# Minibinder against a Chloroflexota metal-dependent transcriptional regulator

Target sequence: MNVLRRQRLWEVFLHDHLKIEWALIYEFACALEHATAPEVTEALAVFLGEPTVCPRGNPIPSADGSFKPVDGFPLSELEVGGRARVMAVNATATDVLRYLQERAILPGSEVKVLEAAPLQGPLTLLVGNGETALGLSMAEFVLVKRIKP

Starting binder: NDLLEEDDEEEEKELKEIMDLIKELFKKLFSSANGKNEKVKEYTVKGELHREEGKLEFEYTVNDYKATLVFRNDQLRVLREAFKARNAQ

Structure prediction before any mutation:
Amino acid sequence: MNVLRRQRLWEVFLHDHLKIEWALIYEFACALEHATAPEVTEALAVFLGEPTVCPRGNPIPSADGSFKPVDGFPLSELEVGGRARVMAVNATATDVLRYLQERAILPGSEVKVLEAAPLQGPLTLLVGNGETALGLSMAEFVLVKRIKP
Amino acid sequence: NDLLEEDDEEEEKELKEIMDLIKELFKKLFSSANGKNEKVKEYTVKGELHREEGKLEFEYTVNDYKATLVFRNDQLRVLREAFKARNAQ
């Protein structure tokens, strides 16, 4: 409860105020959260304007621990021809986050599945005007919401 | 040689600027909370660059709570990269 709130508030601070690269904000936030008292956590929330969503698209729990779950499903489950918007990335490993960042797969991005290779092979995605391949294990970290034609 | 010495001096200058930026953000954070969050009545922020240990250390107090926050090695490199990107405008 308090750990997620502290950590995700620090993600907003790091990303929006210190301009830390998106792929690295989780790692830095982890270093900060364990040194954070409740008074500092609430001061941070006030300073940031009471954000409810972190830069990875994940909810920031309220002080009482409540939050609204991400409305979405794994990209690995999007059908060929399907279009969706990235709502959140629930990966925490820096190399996974960088892999997604390099392919422009970030909260707010629009994606379309062009092809799904057989035998649990990778997805071929259109992200903006570029094509990229993404393995299913990586796609599972990406929560999306369908976009109607 | 001069290139190596210039790299060390530039790194230290950048790290001191980053330290000052983070100190100012902490001060703004705690000052804003002091005005809107009655639970923060007093605060201090101190930053130190320990170059030989490769660390940037912040010591802060909020009321009776005291904590130390340390950035080391690879984290310092990442902070420098972010600082350069922020100032590239």

All structures and binding effects described here come from structure prediction, not from laboratory tests.

## Helix 1 and the target's aromatic face

Changing the binder's Leu25 to Tyr has a beneficial predicted effect on affinity. In helix 1, the leucine rests against target Phe13 and Leu18. Tyrosine keeps both and reaches target His17 and Phe47, so the larger ring probably fills this aromatic patch better. This becomes the working design.

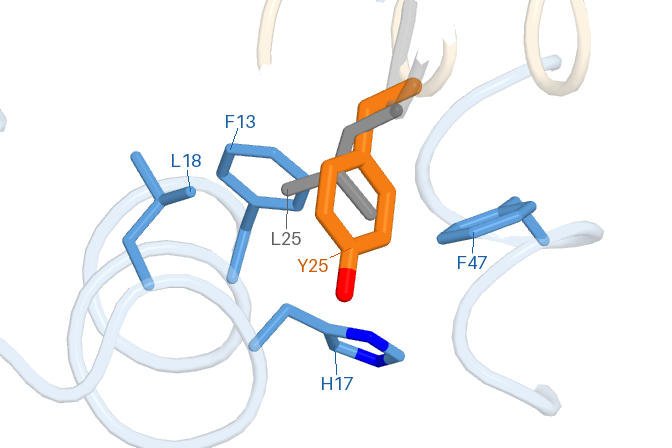
Leu25 to Tyr, with the old side chain gray, the new one orange, and target Phe13, His17, Leu18 and Phe47 blue. Here and below, any dashes link polar atoms that lie close in one sampled model; some don't hold up in repeat predictions, and the text doesn't count them.

## Helix 2 and the strands

The variant with Gln75 to Met and Ala82 to Tyr is predicted to bind far less well than the working design. In helix 2, Gln75 lies against target Phe28, and Ala82 against target Lys19 and Ile20. A ring may crowd the alanine's site, but the variant has no reliable placement to inspect.

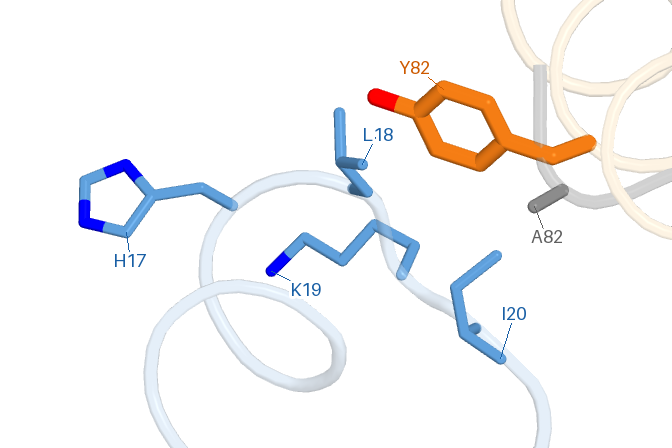
Ala82 to Tyr beside target His17, Leu18, Lys19 and Ile20.

Tyr60 to His, Gln75 to Asn and Ala82 to Asp together seem to strongly disfavor the modelled complex, whose arrangement becomes uncertain. Tyr60, on strand 2, hydrogen-bonds to the backbone of target Ala35 and touches target Val40. Histidine may fall short of these, while aspartate brings a charge toward the nonpolar target Ile20.

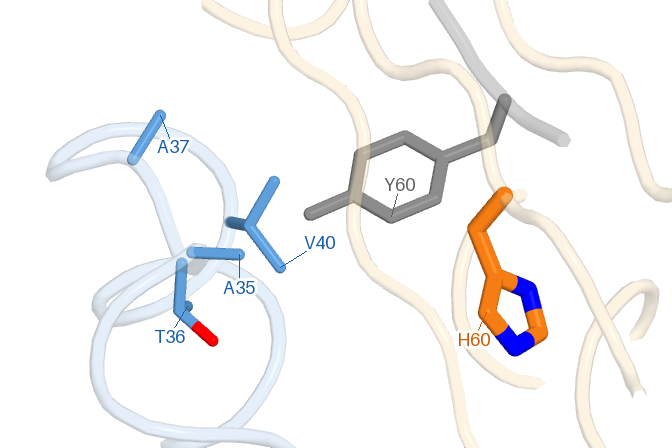
Tyr60 to His with target Ala35, Thr36, Ala37 and Val40.

The expected effect of Tyr25 to Phe, Lys36 to Arg and Tyr65 to Ile is highly detrimental. Position 25 loses its hydroxyl, the loop lysine against target Val46 is replaced, and strand 3 loses the ring lying along target Ala35 to Ala37. With no dependable complex, the cause stays open.

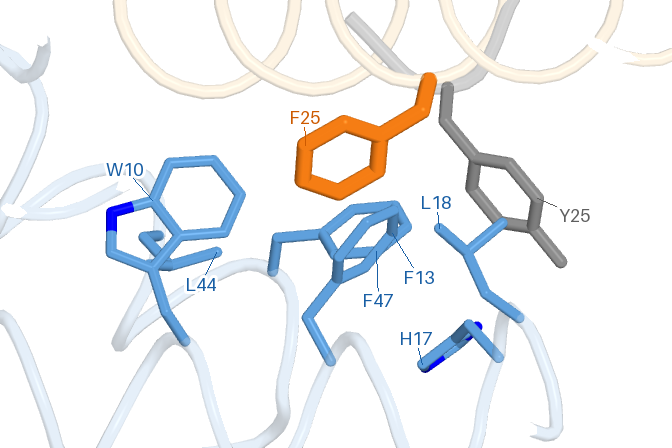
Tyr25 to Phe among target Trp10, Phe13, His17, Leu18, Leu44 and Phe47.

Val62 to Leu, Ala67 to Leu and Val78 to Tyr sharply reduce predicted binding. The original side chains meet target Val40, target Ala35 and the target's Ile20/Leu24/Phe28 cluster, respectively. Every replacement is larger, so overfilling could explain why no convincing complex forms.

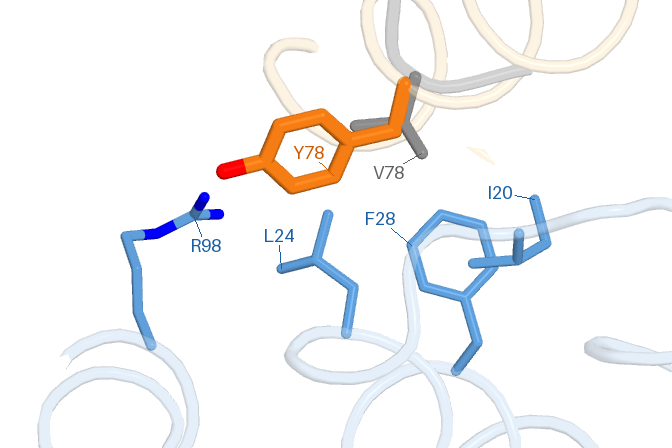
Val78 to Tyr, overlaid on the working design's pose, with target Ile20, Leu24, Phe28 and Arg98.

Relative to the working design, Phe30 to Leu, Tyr60 to His and Ala67 to Met appear to disfavor the computed complex. Leu30, in helix 1, only grazes target Val40, and His60 loses the tyrosine's hydrogen bond and packing. Met67 shifts from target Ala35 to Val40, while the binder's Val62 and Tyr65 lose contacts. Methionine apparently cannot make up for the missing rings.

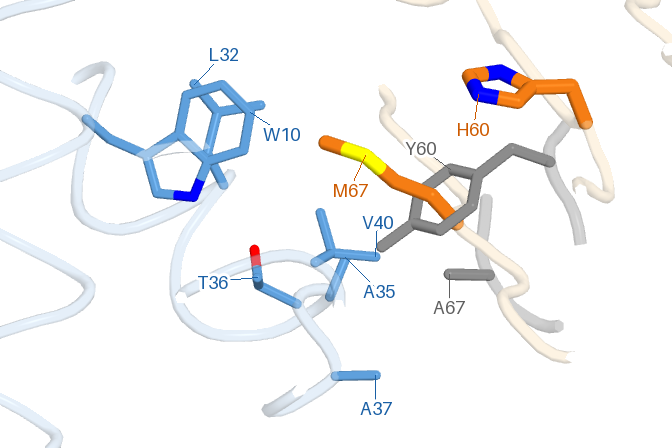
Ala67 to Met and Tyr60 to His near target Trp10, Leu32, Ala35, Ala37 and Val40.

## The loop after helix 1, with its companion substitutions

For the binder's Val40 to Leu with Phe71 to Leu, the predicted effect on affinity is severely detrimental. The loop valine only brushes target Glu39, whereas Phe71, on strand 3, sits against target Phe28. Losing that aromatic pairing may matter, but the variant cannot be placed reliably and neither change is isolated.

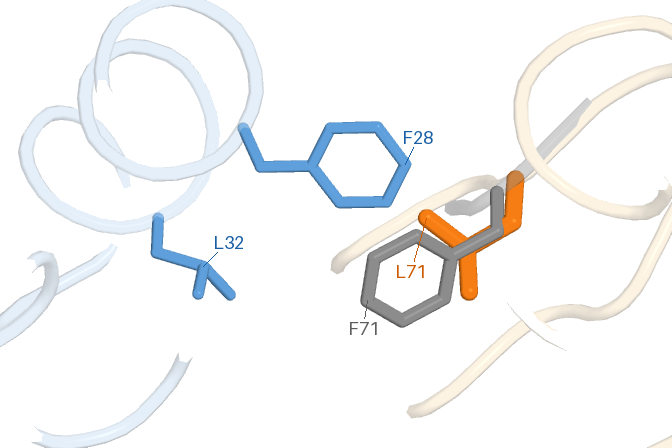
Phe71 to Leu, overlaid on the working design's pose, with target Phe28 and Leu32.

The design with Tyr25 to Ile, Lys39 to His and Val62 to Ile greatly reduces expected binding and has no well-defined complex. It removes the ring from the target's Phe13 patch, takes a positive charge away from target Glu39, and adds bulk against target Val40. Any of these could contribute.

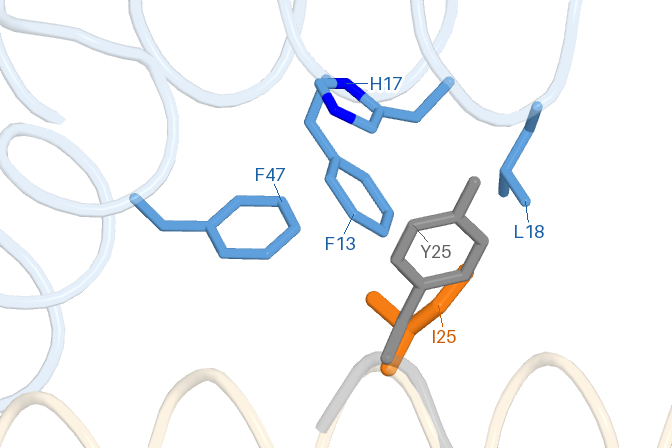
Tyr25 to Ile with target Phe13, His17, Leu18 and Phe47.

The binder's Lys39 to Glu alone seems to strongly disfavor complex formation, leaving the predicted placement uncertain. This loop lysine makes only glancing contact with target Glu39, but charges act at a distance. The substitution plausibly turns attraction into repulsion.

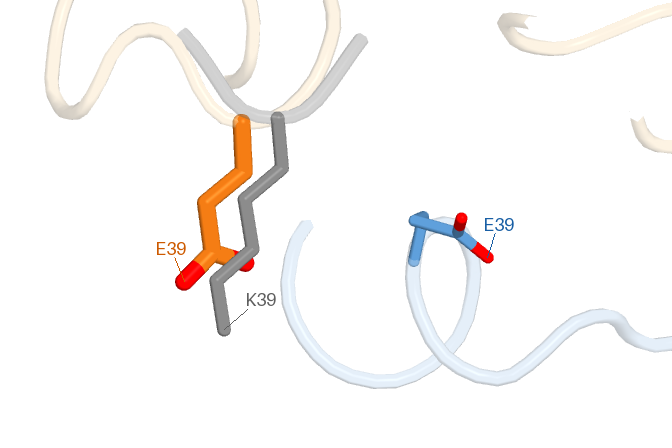
The binder's Lys39 to Glu beside target Glu39.

The computed effect of Glu38 to Thr with Arg86 to Glu is beneficial. Neither residue at loop position 38 contacts the target consistently, while position 86, in helix 2, stays against target Lys19. Charge is a likely explanation: an acid leaves the loop near the target's acidic residues, and another replaces a base beside a lysine. Tyr60 also gains a hydrogen bond to the backbone of target Ala37, although Tyr65 and Ala82 each lose some packing. Both substitutions join the working design.

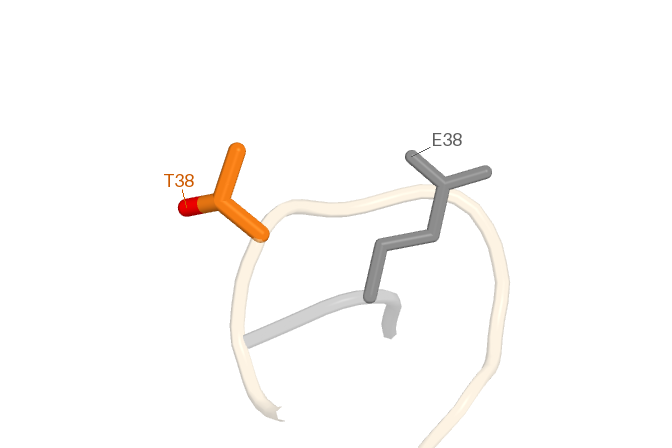
Glu38 to Thr, with no target residue near enough to draw.

## Around target Phe28 and the Ala35 loop

Lys66 to Pro with Val78 to Ala cuts predicted binding heavily. Val78 nestles among target Ile20, Leu24 and Phe28, whereas alanine only skims Leu24, probably leaving a gap. Position 66 has no lasting target contact, but proline could distort strand 3. Tyr25, Leu29 and Tyr60 of the binder also lose contacts.

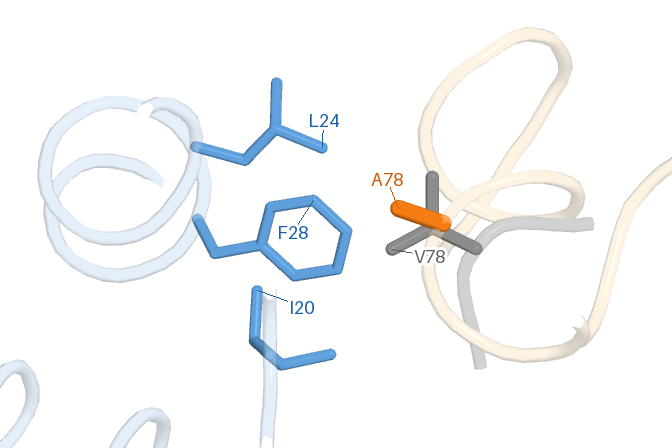
Val78 to Ala with target Ile20, Leu24 and Phe28.

Gln75 to Met, Arg77 to Glu and Glu86 to Arg seem to disfavor the modelled complex. Met75 keeps target Phe28 and adds Ala31, but the binder's Phe71 comes off Phe28. Position 77 stays clear of the target. Arg86 leaves target Lys19 and just grazes His17, consistent with repulsion from the lysine.

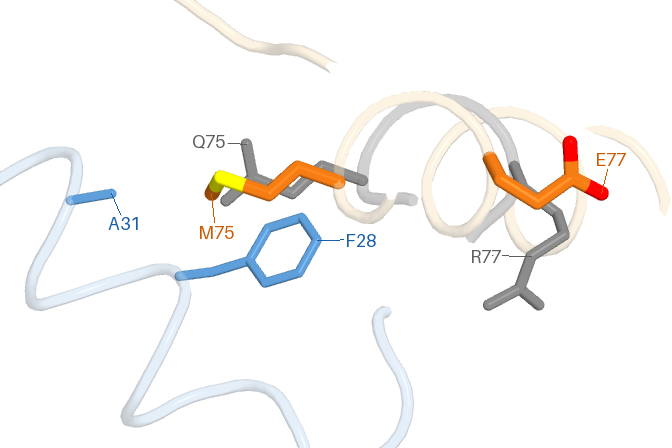
Gln75 to Met and Arg77 to Glu with target Phe28 and Ala31.

The expected effect of Tyr60 to His, Tyr65 to Arg and Ala67 to Asp is detrimental. His60 loses the hydrogen bonds to the target's Ala35 and Ala37 backbone and scarcely reaches target Val40. Arg65 and Asp67 keep their contacts, but put charges against target Ala37 and Ala35, which probably cannot offset the cost of shedding water.

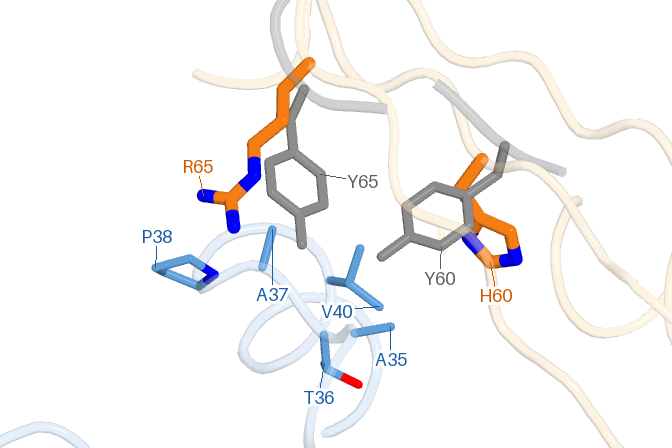
Tyr60 to His and Tyr65 to Arg along target Ala35, Thr36, Ala37, Pro38 and Val40.

## Around target Phe47, Glu27 and Glu39

The variant with Leu29 to Trp, Tyr65 to Leu and Leu79 to Met is predicted to bind far worse. In helix 1, Trp29 keeps target Leu44 and Phe47, gives up Ala43, and reaches Trp10, Phe13 and Val40. Leu65 retains target Ala37, but Met79, in helix 2, loses target Phe28 and most of its hold on Ile20. The tryptophan's wider reach may reflect crowding rather than fit.

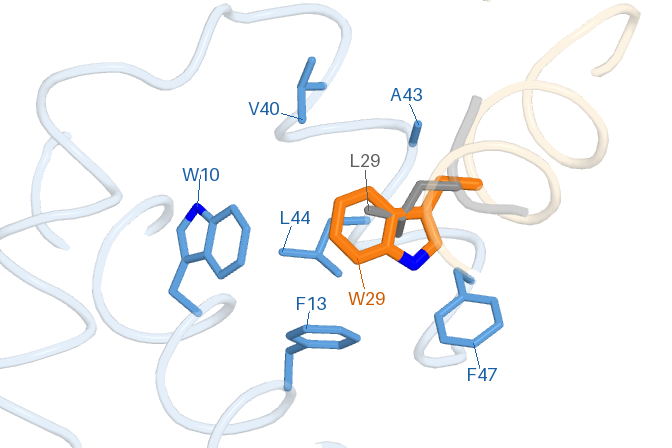
Leu29 to Trp among target Trp10, Phe13, Val40, Ala43, Leu44 and Phe47.

Leu29 to Met, Asp74 to Lys and Gln75 to Met seem to favor the predicted complex. Flexible Met29 preserves the leucine's contacts with target Ala43, Leu44 and Phe47. In helix 2, where Asp74 had no persistent partner, Lys74 forms a salt bridge with target Glu27 and leans on Phe28. Met75 spans target Phe28 and Leu32, while the binder's Phe71 leaves Phe28. The salt bridge is a plausible contributor, since Met75 also appears in poorer designs. All three are carried forward.

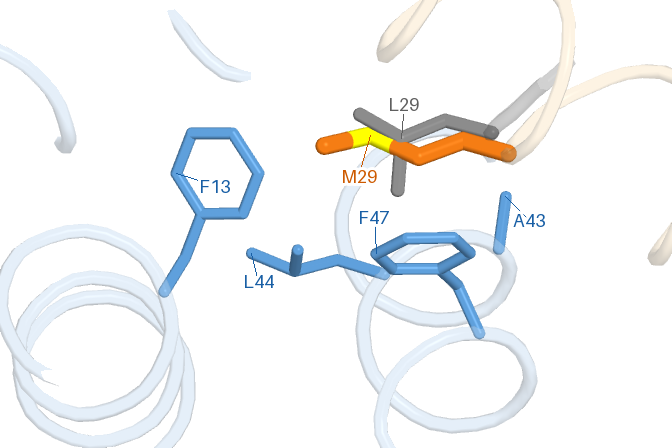
Leu29 to Met with target Phe13, Ala43, Leu44 and Phe47.

For the binder's Lys28 to Glu, Val40 to Ile and Gly47 to Ala, the computed effect on affinity is beneficial. Glu28, in helix 1, stays against target Phe47, Ile40 stays against target Glu39, and position 47, on strand 1, remains off the interface. The binder's Ile22 regains target Leu18, while Tyr25 loses a hydrogen bond to the backbone of target His17. These contacts do not clearly explain the gain. The working design takes all three.

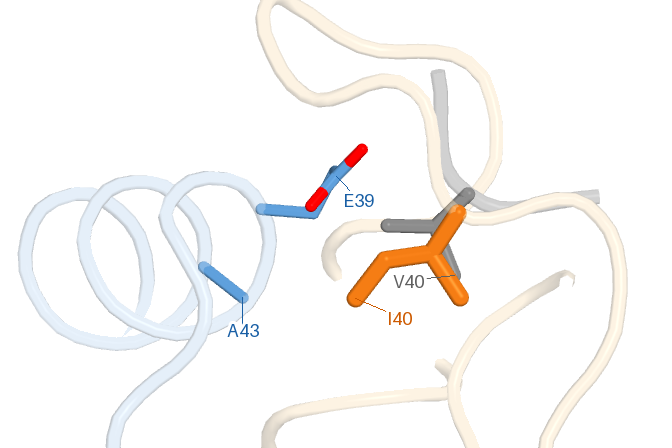
The binder's Val40 to Ile beside target Glu39 and Ala43.

## Target Lys19, the binder's N-terminus and strand 3

Ala82 to Phe reduces predicted binding. The ring touches target Lys19 just as alanine does, but the binder's Glu86 loses that lysine. Bulk here probably gets in the way, in line with the earlier tyrosine design.

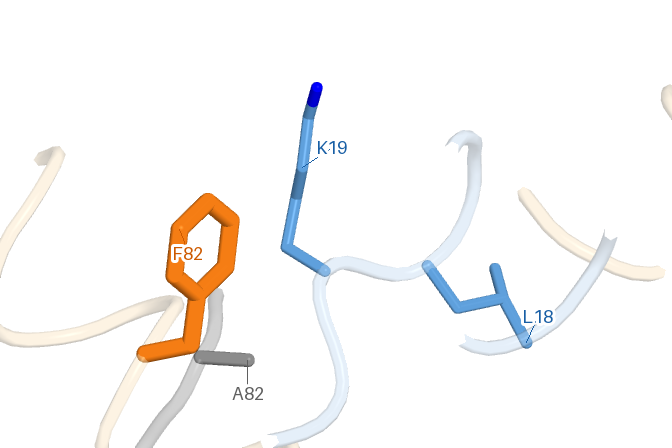
Ala82 to Phe beside target Leu18 and Lys19.

Glu5 to Asp seems to leave the modelled complex about as favorable as before. Neither acid engages the target from the start of helix 1, and the charge is unchanged. The working design keeps Glu5.

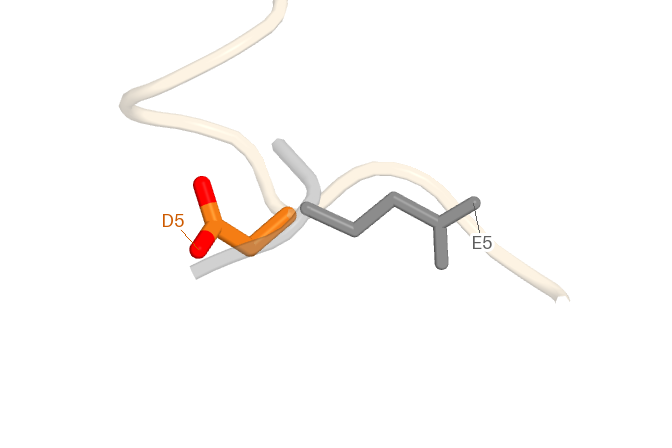
Glu5 to Asp, with no target residue within drawing range.

Ala67 to Gly has essentially no expected effect on affinity. By now the alanine only brushes target Ala35, so losing its methyl group probably costs little. The working design keeps Ala67.

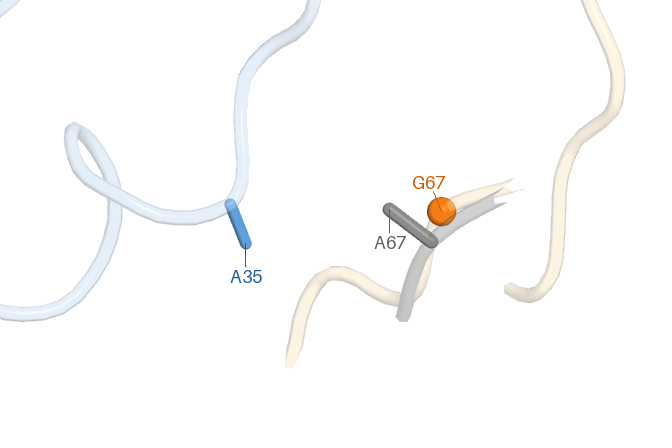
Ala67 to Gly beside target Ala35.

## The whole interface

The best design is the one completed by Lys28 to Glu, Val40 to Ile and Gly47 to Ala. It also carries Tyr25, Met29, Thr38, Lys74, Met75 and Glu86. It is predicted to bind far better than the start, with a confidently modelled interface.

Final binder: NDLLEEDDEEEEKELKEIMDLIKEYFKEMFSSANGKNTKIKEYTVKAELHREEGKLEFEYTVNDYKATLVFRNKMLRVLREAFKAENAQ

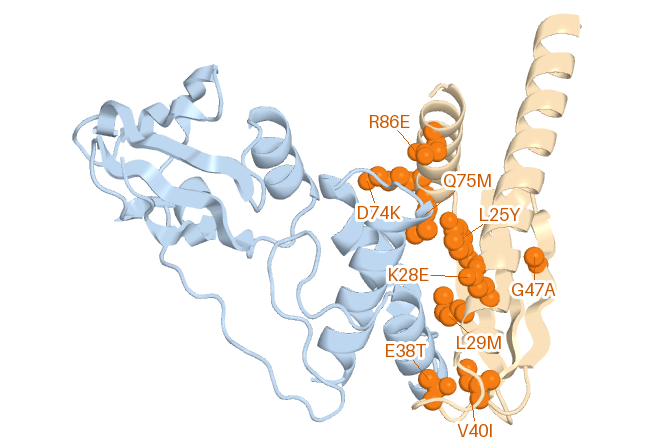
The final complex, with the target pale blue, the binder pale orange, and side chains that differ from the start as orange spheres.

## What the predictions favor

The predictions favor nonpolar side chains sized to their sites. In helix 1, Tyr25 covers target Phe13, His17, Leu18 and Phe47, and its advantage over leucine is shown in isolation. Beside it, Met29 or Leu29 suits target Leu44 and Phe47, while Phe26 and Phe30 cover target Trp10 and Val40. On the strands, Tyr60 supplies a hydroxyl that reaches the backbone of the target's Ala35 loop, flanked by Val62 and Tyr65, and Leu69 and Phe71 meet target Leu32. In helix 2, Met75, Val78 and Leu79 cover the target's Leu18, Ile20, Leu24 and Phe28.

Around this core, the favored charges complement the target's: Lys74 by target Glu27, Lys39 near target Glu39, Glu86 by target Lys19, and a neutral Thr38 against target Glu42.

The clearest things to avoid are an acid at binder position 39 and a bulky ring at 82. Histidine at 60, tryptophan at 29, a much larger or smaller residue at 78, and large or charged residues at 67 also look unfavorable, though each appears only alongside other substitutions.